User: A tyrosine on a loop just past a helix marks this site on PTS N-acetylgalactosamine transporter subunit IIA, from Enterobacterales. The binder is an antibody Fv.

Target: MKIAIVVASNGLVAKELLHVAEDTVGHVGNISAIDFHNGESLDELLGRYKAAILRLNAQHGILFLIAGENSCHQFIASQFLREYNNSQIIIGVNLTMLVSLMLYENNETDIQLLTLKAQQYGKNAIHAVNVKTYEGDNEIFDDTI

Starting design: VH: QVQLQESGPGLVKPSETLSLTCTVSGFLEPLVLYHWVRQAPGKGLEWLGVILVYSDAYYNTPFTSRLTISVDTSKNQFSLKLSSVTAADTAVYYCARAKQTAFDHWGQGTLVTVSS VL: EIVLTQSPDFQSVTPKEKVTITCRASQSVSTYLHWYQQKPDQSPKLLIKHATTLQSGIPSRFSGSGSGTDFTLTINSLEAEDAATYYCQQGYSGPWTFGQGTKLEIK

Structure prediction before any mutation:
């Protein structure tokens, strides 16, 4: 990724999202996952953000992808928006958003365009399945993913 | 078991557009990558590109200006269009599904000949 | 783009002998290296996934080893039905690429 990606969550959600995304599309460098455990202080979390960003190449900026509403991640990530030009925060990362960024947008350098596309990928992946479409169709489904 | 089958014209004139369709048994899975691979007669395998259902396609560098991969979820199909073809595009074209980055299911292949 | 170079390009082998085919990547592919068998007029068939994992229905005489840049497909006690072209493929980084192939013939 030209723009560095930080995926952040409570628990192990960010790590597992990145693991599954890499298992789907292969390796894409310049991405880090940051989990947050109950009882972790804001100073400890800030230290983990600093360590993760030091391992990234942020010369083209940083896109923070936060799983769910999380005031601690939002607060810490927002401090880096002042330090790194061409940076943004998205709340509500899902697997398709991350996979699509890794597959299609690894060379994007415009944070406004990348943020717009990321939101489109994530939103477009969310849909209800029409149960009537599956009635009477008894296909063998291979669960080999 | 997933089955894939290529269909389309076996003969295409130079400078025209090669168009192929892959039909997948069952339905197209949202987080599964569907690929096109080709093989010129007597040559090796060449990866053309990939599509993620409900998202965009990614193309191999030599084909970015000529190749379009698209999906029709209502028909459980994904398609290939290669514009401005030459004799160098004569090949067997395979559709394939990847699992954990490996191609575990392949179509039977269809020969497309580019000739006047 | 990650280039995969197979060795040898061609080999004629006596039945029951051990065959070794190598694949060298131009940069690390970790364990995202896969092996395929293609018989004449047939689609490729996945033999080994992630360098070492033998696929269901593939004879145990096939094995894979390696990680990073150097990978090996081994056929212990070659059989006549193993006459085919063998390809390595990386799925580590897009664009995904194949080796040039190794054609294996039986004497």
């Amino acid at each position: 990724m030209k723009i560095a990606i930080v995926v952040a969550s409570n628990g192990l959600v960010a790590k597992e999202l990145l693991h599954v995304a890499e298992d789907t599309v292969g390796h894409v460098g310049n991405i880090s996952a940051i989990d947050f455990h109950n009882g972790e202080s804001l100073d400890e979390l800030l230290g983990r953000y600093k360590a993760a960003i030091l391992r990234l190449n942020a010369q083209h900026g940083i896109l923070f992808l936060i799983a769910g509403e999380n005031s601690c991640h939002q607060f810490i990530a927002s401090q880096f928006l002042r330090e790194y030009n061409n940076s943004q925060i998205i709340i509500g990362v899902n697997l398709t958003m991350l996979v699509s960024l890794m597959l299609y947008e690894n060379n994007e350098t415009d944070i406004q365009l990348l943020t717009l596309k990321a939101q489109q990928y994530g939103k477009n992946a969310i849909h209800a399945v029409n149960v009537k479409t599956y009635e009477g169709d008894n296909e063998i489904f291979d669960d080999t993913i | 078991q997933v089955q894939l089958q290529e269909s389309g014209p076996g003969l295409v004139k130079p400078s025209e557009t090669l168009s192929l369709t892959c039909t997948v048994s069952g339905f197209l899975e949202p987080l599964v990558l569907y690929h096109w691979v080709r093989q010129a007669p007597g040559k090796g395998l060449e990866w053309l590109g990939v599509i993620l259902v409900y998202s965009d396609a990614y193309y191999n560098t030599p084909f970015t200006s000529r190749l379009t991969i698209s999906v029709d979820t209502s028909k459980n199909q994904f398609s290939l269009k290669l514009s401005s073809v030459t004799a160098a595009d004569t090949a067997v074209y395979y559709c394939a599904r990847a699992k954990q980055t490996a191609f575990d299911h392949w179509g039977q292949g269809t020969l497309v000949t580019v000739s006047s | 783009e990650i280039v995969l170079t197979q060795s040898p390009d061609f080999q004629s082998v006596t039945p029951k002998e051990k065959v070794t085919i190598t694949c060298r990547a131009s940069q690390s592919v970790s364990t995202y290296l896969h092996w395929y068998q293609q018989k004449p007029d047939q689609s490729p068939k996945l033999l080994i996934k992630h360098a070492t994992t033998l696929q269901s229905g593939i004879p145990s005489r096939f094995s894979g080893s390696g990680s990073g840049t150097d990978f090996t497909l081994t056929i212990n006690s070659l059989e006549a039905e193993d006459a085919a072209t063998y390809y390595c493929q990386q799925g580590y980084s897009g664009p995904w690429t194949f080796g040039q192939g190794t054609k294996l013939e039986i004497k």

How do they meet?

Model: Numbering each chain sequentially, that tyrosine is target Y104, and it lies against CDR-H2. CDR-H1 rests on target T24, V25 and L95, while the light chain covers target V25 to H27. All structures and binding effects here are computed, not measured.

User: If we introduce heavy Y58R/Q100H, should we expect the binder to improve?

Model: Yes, improvement is expected. In CDR-H2, heavy Y58 lies against target L103 and Y104; arginine keeps the Y104 contact and hydrogen-bonds to the L103 backbone. In CDR-H3, heavy Q100 only grazes target D23, whereas histidine rests on it and forms a hydrogen bond. Either new bond may help, and both swaps enter the running best.

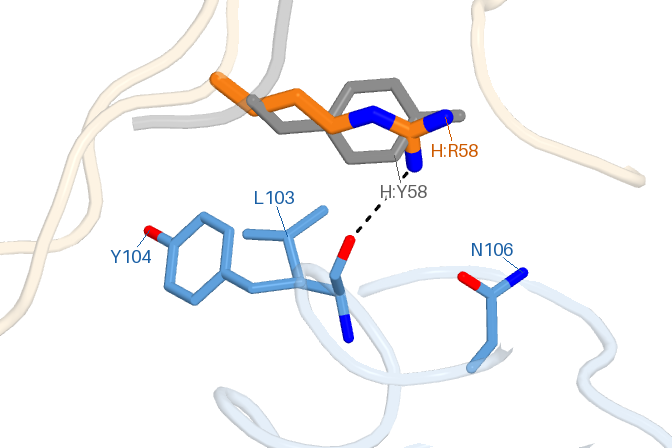
Heavy Y58R is shown with the old side chain gray, the new one orange, and target L103, Y104 and N106 blue. Dashes in these pictures mark polar contacts in a single prediction; the text counts only contacts that most of the models share.

User: Does heavy Y54F/light Y92R gain or lose affinity?

Model: It loses a great deal of predicted affinity. Heavy Y54 in CDR-H2 and light Y92 in CDR-L3 both touch and hydrogen-bond to target H27 or H127: the heavy residue to H127, the light one to H27, backbone to backbone. The variant has no reliable pose, so its contacts cannot tell us which swap costs more.

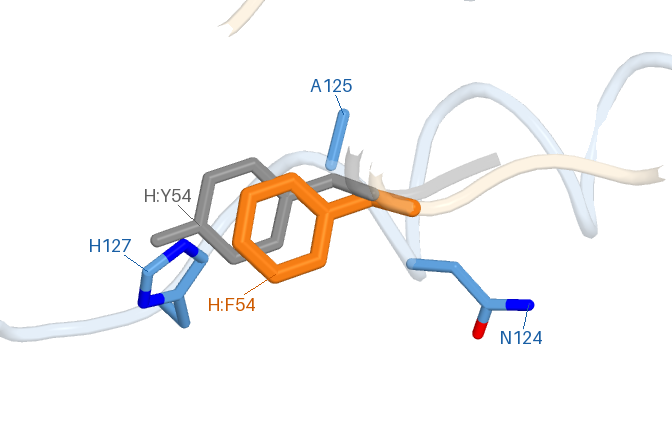
Heavy Y54F is shown with target N124, A125 and H127.

User: How does heavy L33D compare with the running best?

Model: It is predicted to fall far short. This CDR-H1 leucine sits against target T24 and V25. With aspartate, no dependable arrangement emerges, plausibly because a charge is costly to bury against a largely nonpolar patch.

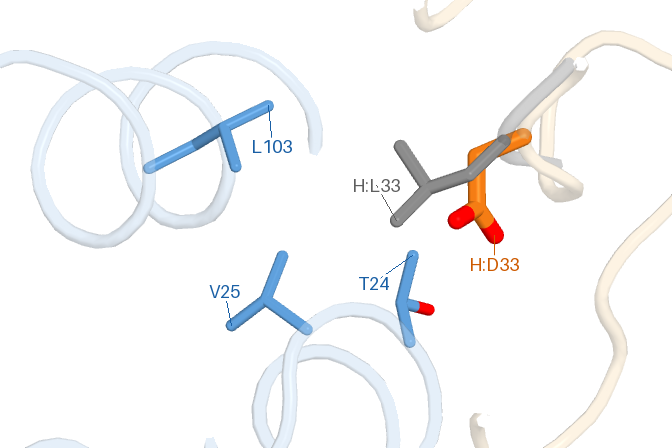
Heavy L33D is laid onto the earlier design's pose beside target T24, V25 and L103.

User: Is heavy D56V/H100Y deleterious to binding?

Model: Yes, severely so in the prediction. Heavy D56 in CDR-H2 meets target Y104 through packing and a backbone hydrogen bond, and heavy H100 bonds to target D23. Valine removes a charge and tyrosine adds bulk, but the complex is too uncertain to blame either.

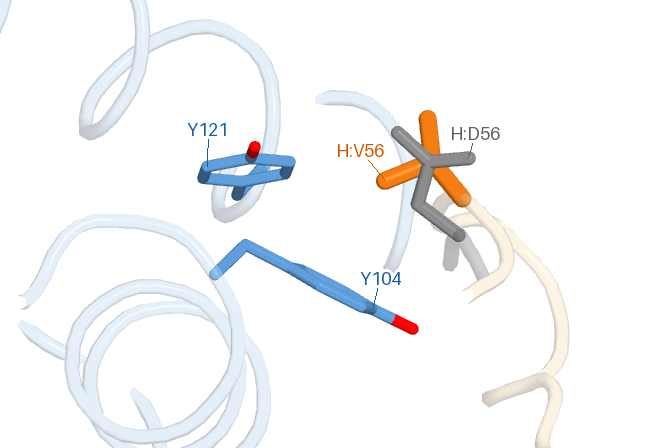
Heavy D56V appears with target Y104 and Y121.

User: Is the light G94I design a weaker or stronger partner?

Model: Stronger, the prediction suggests. Glycine at this CDR-L3 position has no lasting target contact, while isoleucine reaches target L103. Covering that leucine with another nonpolar side chain probably explains the gain, and the swap is kept.

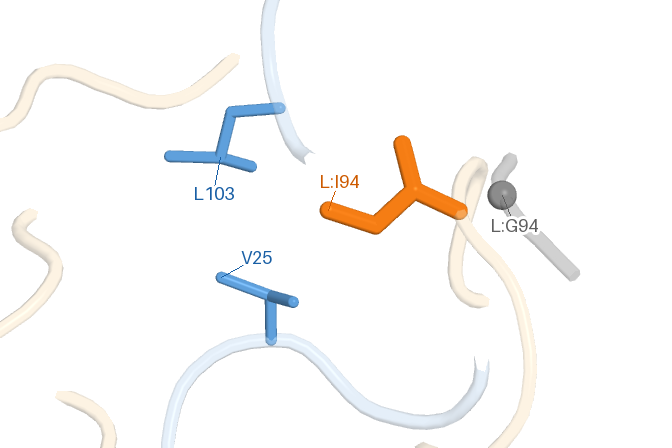
Light G94I appears with target V25 and L103.

User: Should we expect heavy H100F/light P95Q to improve the binder?

Model: Yes, expect an improvement. Heavy F100 stays against target D23 without the hydrogen bond, and light position 95, in CDR-L3, has no steady contact either way. Elsewhere, heavy Y54 picks up target N124 and A125, and heavy S55 picks up target Y121, while heavy L52 and D56 lose their links to target Y104. CDR-H2 seems to resettle, though neither swap can be credited alone. Both carry forward.

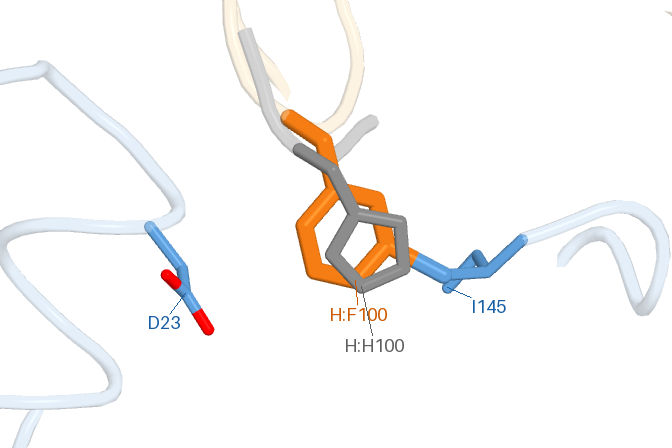
Heavy H100F is drawn with target D23 and I145.

User: Tell me whether heavy L52A/F100H gains or loses affinity.

Model: It gains predicted affinity and becomes the running best. Heavy H100 restores the hydrogen bond to target D23. In CDR-H2, heavy L52 presses on target V99 and L103, whereas alanine just brushes L103. Heavy L31 now reaches target V99, heavy L33 trades target V25 for L103, heavy Y54 trades target H127 for T96, and heavy S55 loses its hydrogen bond to target S100. The smaller alanine may let its neighbours settle onto the helix, but its effect is not isolated.

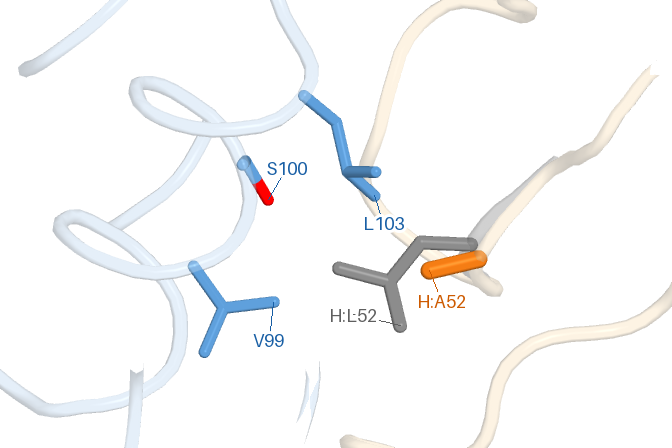
Heavy L52A is drawn with target V99, S100 and L103.

User: Where does heavy S55H stand against the running best?

Model: Far below it in predicted affinity. This CDR-H2 serine fits against target S100, and with histidine the binder cannot be placed reliably. The ring is probably too large for the space.

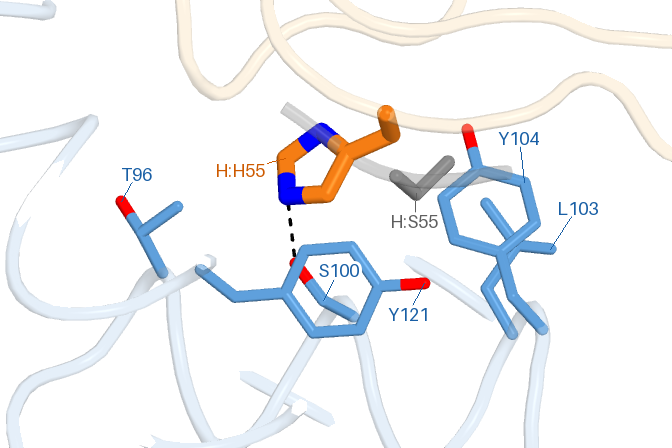
Heavy S55H is shown among target T96, S100, L103, Y104 and Y121.

User: Is heavy S55T/H100R deleterious?

Model: Yes, it is predicted to weaken binding. Threonine keeps serine's contact with target S100, but arginine only skims target D23, giving up histidine's packing and hydrogen bond. Opposite charge alone seems insufficient there, although threonine's extra methyl could also contribute.

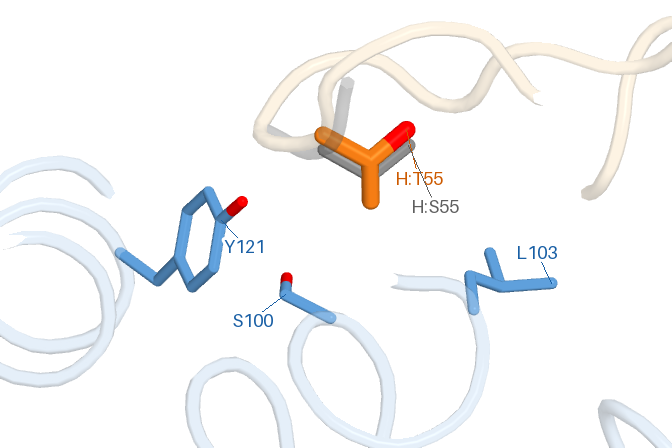
Heavy S55T is shown with target S100, L103 and Y121.

User: Does heavy F27T/L33F make a weaker or stronger partner?

Model: Much weaker, as modelled. Heavy position 27, in CDR-H1, has no stable target contact before or after. Heavy F33 keeps leucine's contacts with target T24 and L103 and adds V25 and V99, yet the pose shifts. The ring may wedge the partners out of register, or losing heavy F27 may unsettle the loop.

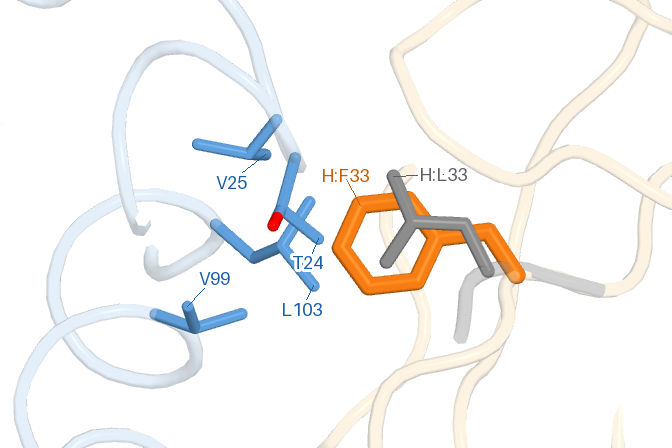
Heavy L33F appears with target T24, V25, V99 and L103.

User: If we introduce heavy Y54F/R58S, should the binder improve?

Model: No, expect a large decline. Heavy F54 keeps target N124 and A125 but exchanges T96 for H127. Heavy R58 by now lies loosely along target M102 to N106, whereas serine contacts only Y104. Heavy L33 gains target V25 and light I94 closes on target L103, so the contacts do not clearly explain the loss. The tyrosine's hydroxyl or the arginine's reach may matter.

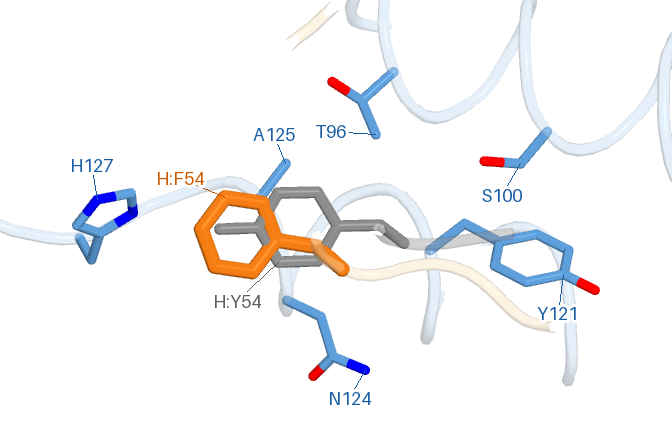
Heavy Y54F appears among target T96, S100, Y121, N124, A125 and H127.

User: Does heavy H100Y/light Y92E gain or lose affinity?

Model: It loses affinity in the prediction. Heavy Y100 touches target D23 without histidine's hydrogen bond. Light E92 retains the backbone bond to target H27, which needs no particular side chain, but loses the packing that tyrosine supplies. Heavy L33 also gains target V25, while heavy L31 lets go of target V99. Either swap could be responsible.

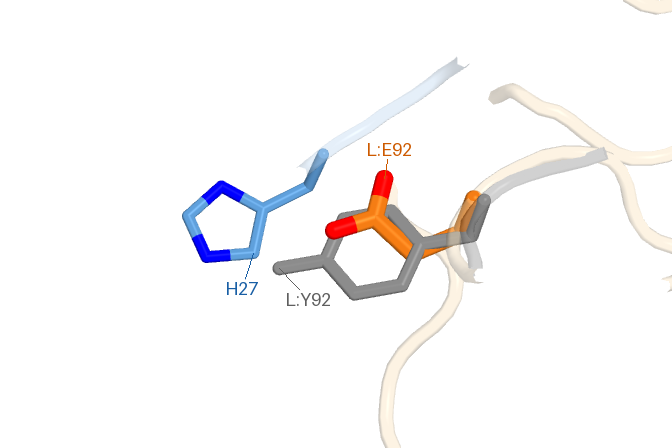
Light Y92E is drawn with target H27.

User: How does heavy L31K/R97Y compare with the running best?

Model: Its computed affinity falls far short. Heavy L31 in CDR-H1 nestles against target L95, T96 and V99, while heavy R97 in CDR-H3 makes no consistent target contact. The variant yields no trustworthy pose. Lysine's charge probably suits that greasy patch poorly, though the tyrosine might also disturb CDR-H3.

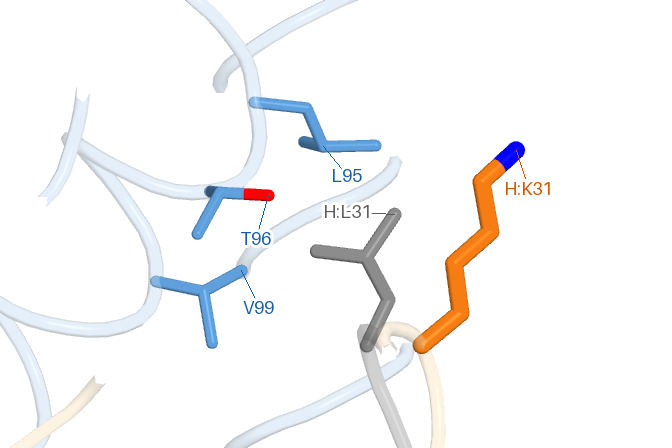
Heavy L31K is laid onto the earlier design's pose beside target L95, T96 and V99.

User: Is light I94G/W96Y deleterious to binding?

Model: Yes, the predicted loss is large. In CDR-L3, light I94 lightly touches target V25 and L103, whereas glycine merely grazes target E105. Light W96 rests on target V25, which the smaller tyrosine hardly reaches. Heavy R58 gains packing against target L103, but that apparently cannot offset the nonpolar bulk the pair removes.

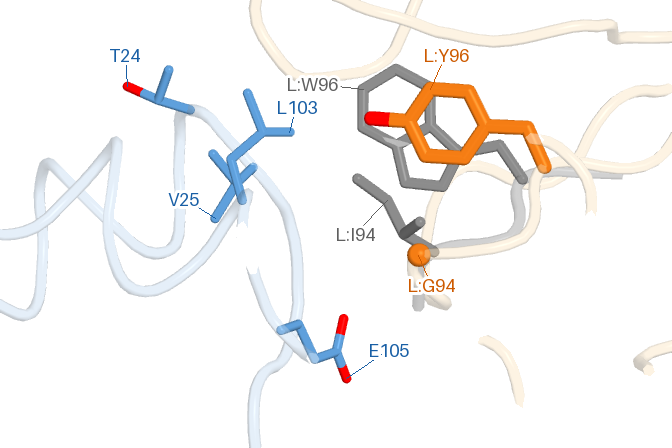
Light W96Y and I94G are shown with target T24, V25, L103 and E105.

User: Which design is best overall?

Model: The one carrying heavy L52A/Y58R/Q100H and light G94I/P95Q, which is predicted to bind far better than the start and has a confidently modelled interface.

Final design: VH: QVQLQESGPGLVKPSETLSLTCTVSGFLEPLVLYHWVRQAPGKGLEWLGVIAVYSDARYNTPFTSRLTISVDTSKNQFSLKLSSVTAADTAVYYCARAKHTAFDHWGQGTLVTVSS VL: EIVLTQSPDFQSVTPKEKVTITCRASQSVSTYLHWYQQKPDQSPKLLIKHATTLQSGIPSRFSGSGSGTDFTLTINSLEAEDAATYYCQQGYSIQWTFGQGTKLEIK

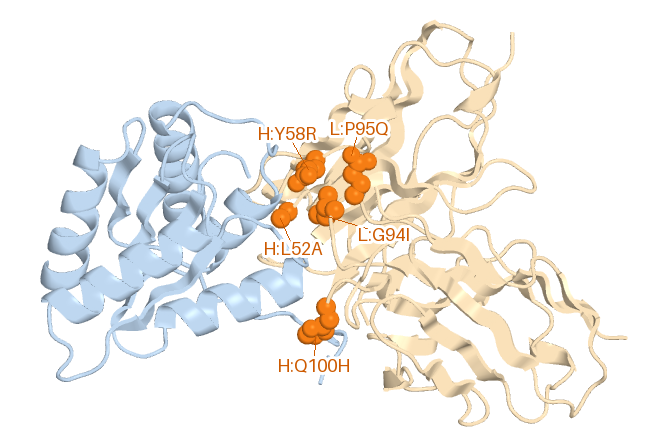
The whole final complex is shown with the target pale blue, the binder pale orange, and side chains that differ from the start as orange spheres.

User: What does this target want from a binder?

Model: The predictions favor a fitted nonpolar core: leucine at heavy 31 against target L95, T96 and V99, leucine at heavy 33 against target T24 and L103, tryptophan at light 96 on target V25, and isoleucine at light 94 near target L103. Beside the helix they favor small residues, with serine at heavy 55 against target S100 and possibly alanine at heavy 52.

Around that core, the favored design sets heavy Y54 against target T96, N124 and A125, light Y32 against target G26, and light Y92 against target H27. Heavy D56 forms a salt bridge with target K117 and a hydrogen bond to target Y121. Heavy H100 hydrogen-bonds to target D23, although phenylalanine also appears there in an improved design.

The predictions argue most directly against aspartate at heavy 33 and histidine at heavy 55. Paired swaps suggest, less certainly, avoiding charge at heavy 31, extra bulk at heavy 33, smaller residues at light 94 and 96, and replacement of the tyrosines at heavy 54 and light 92.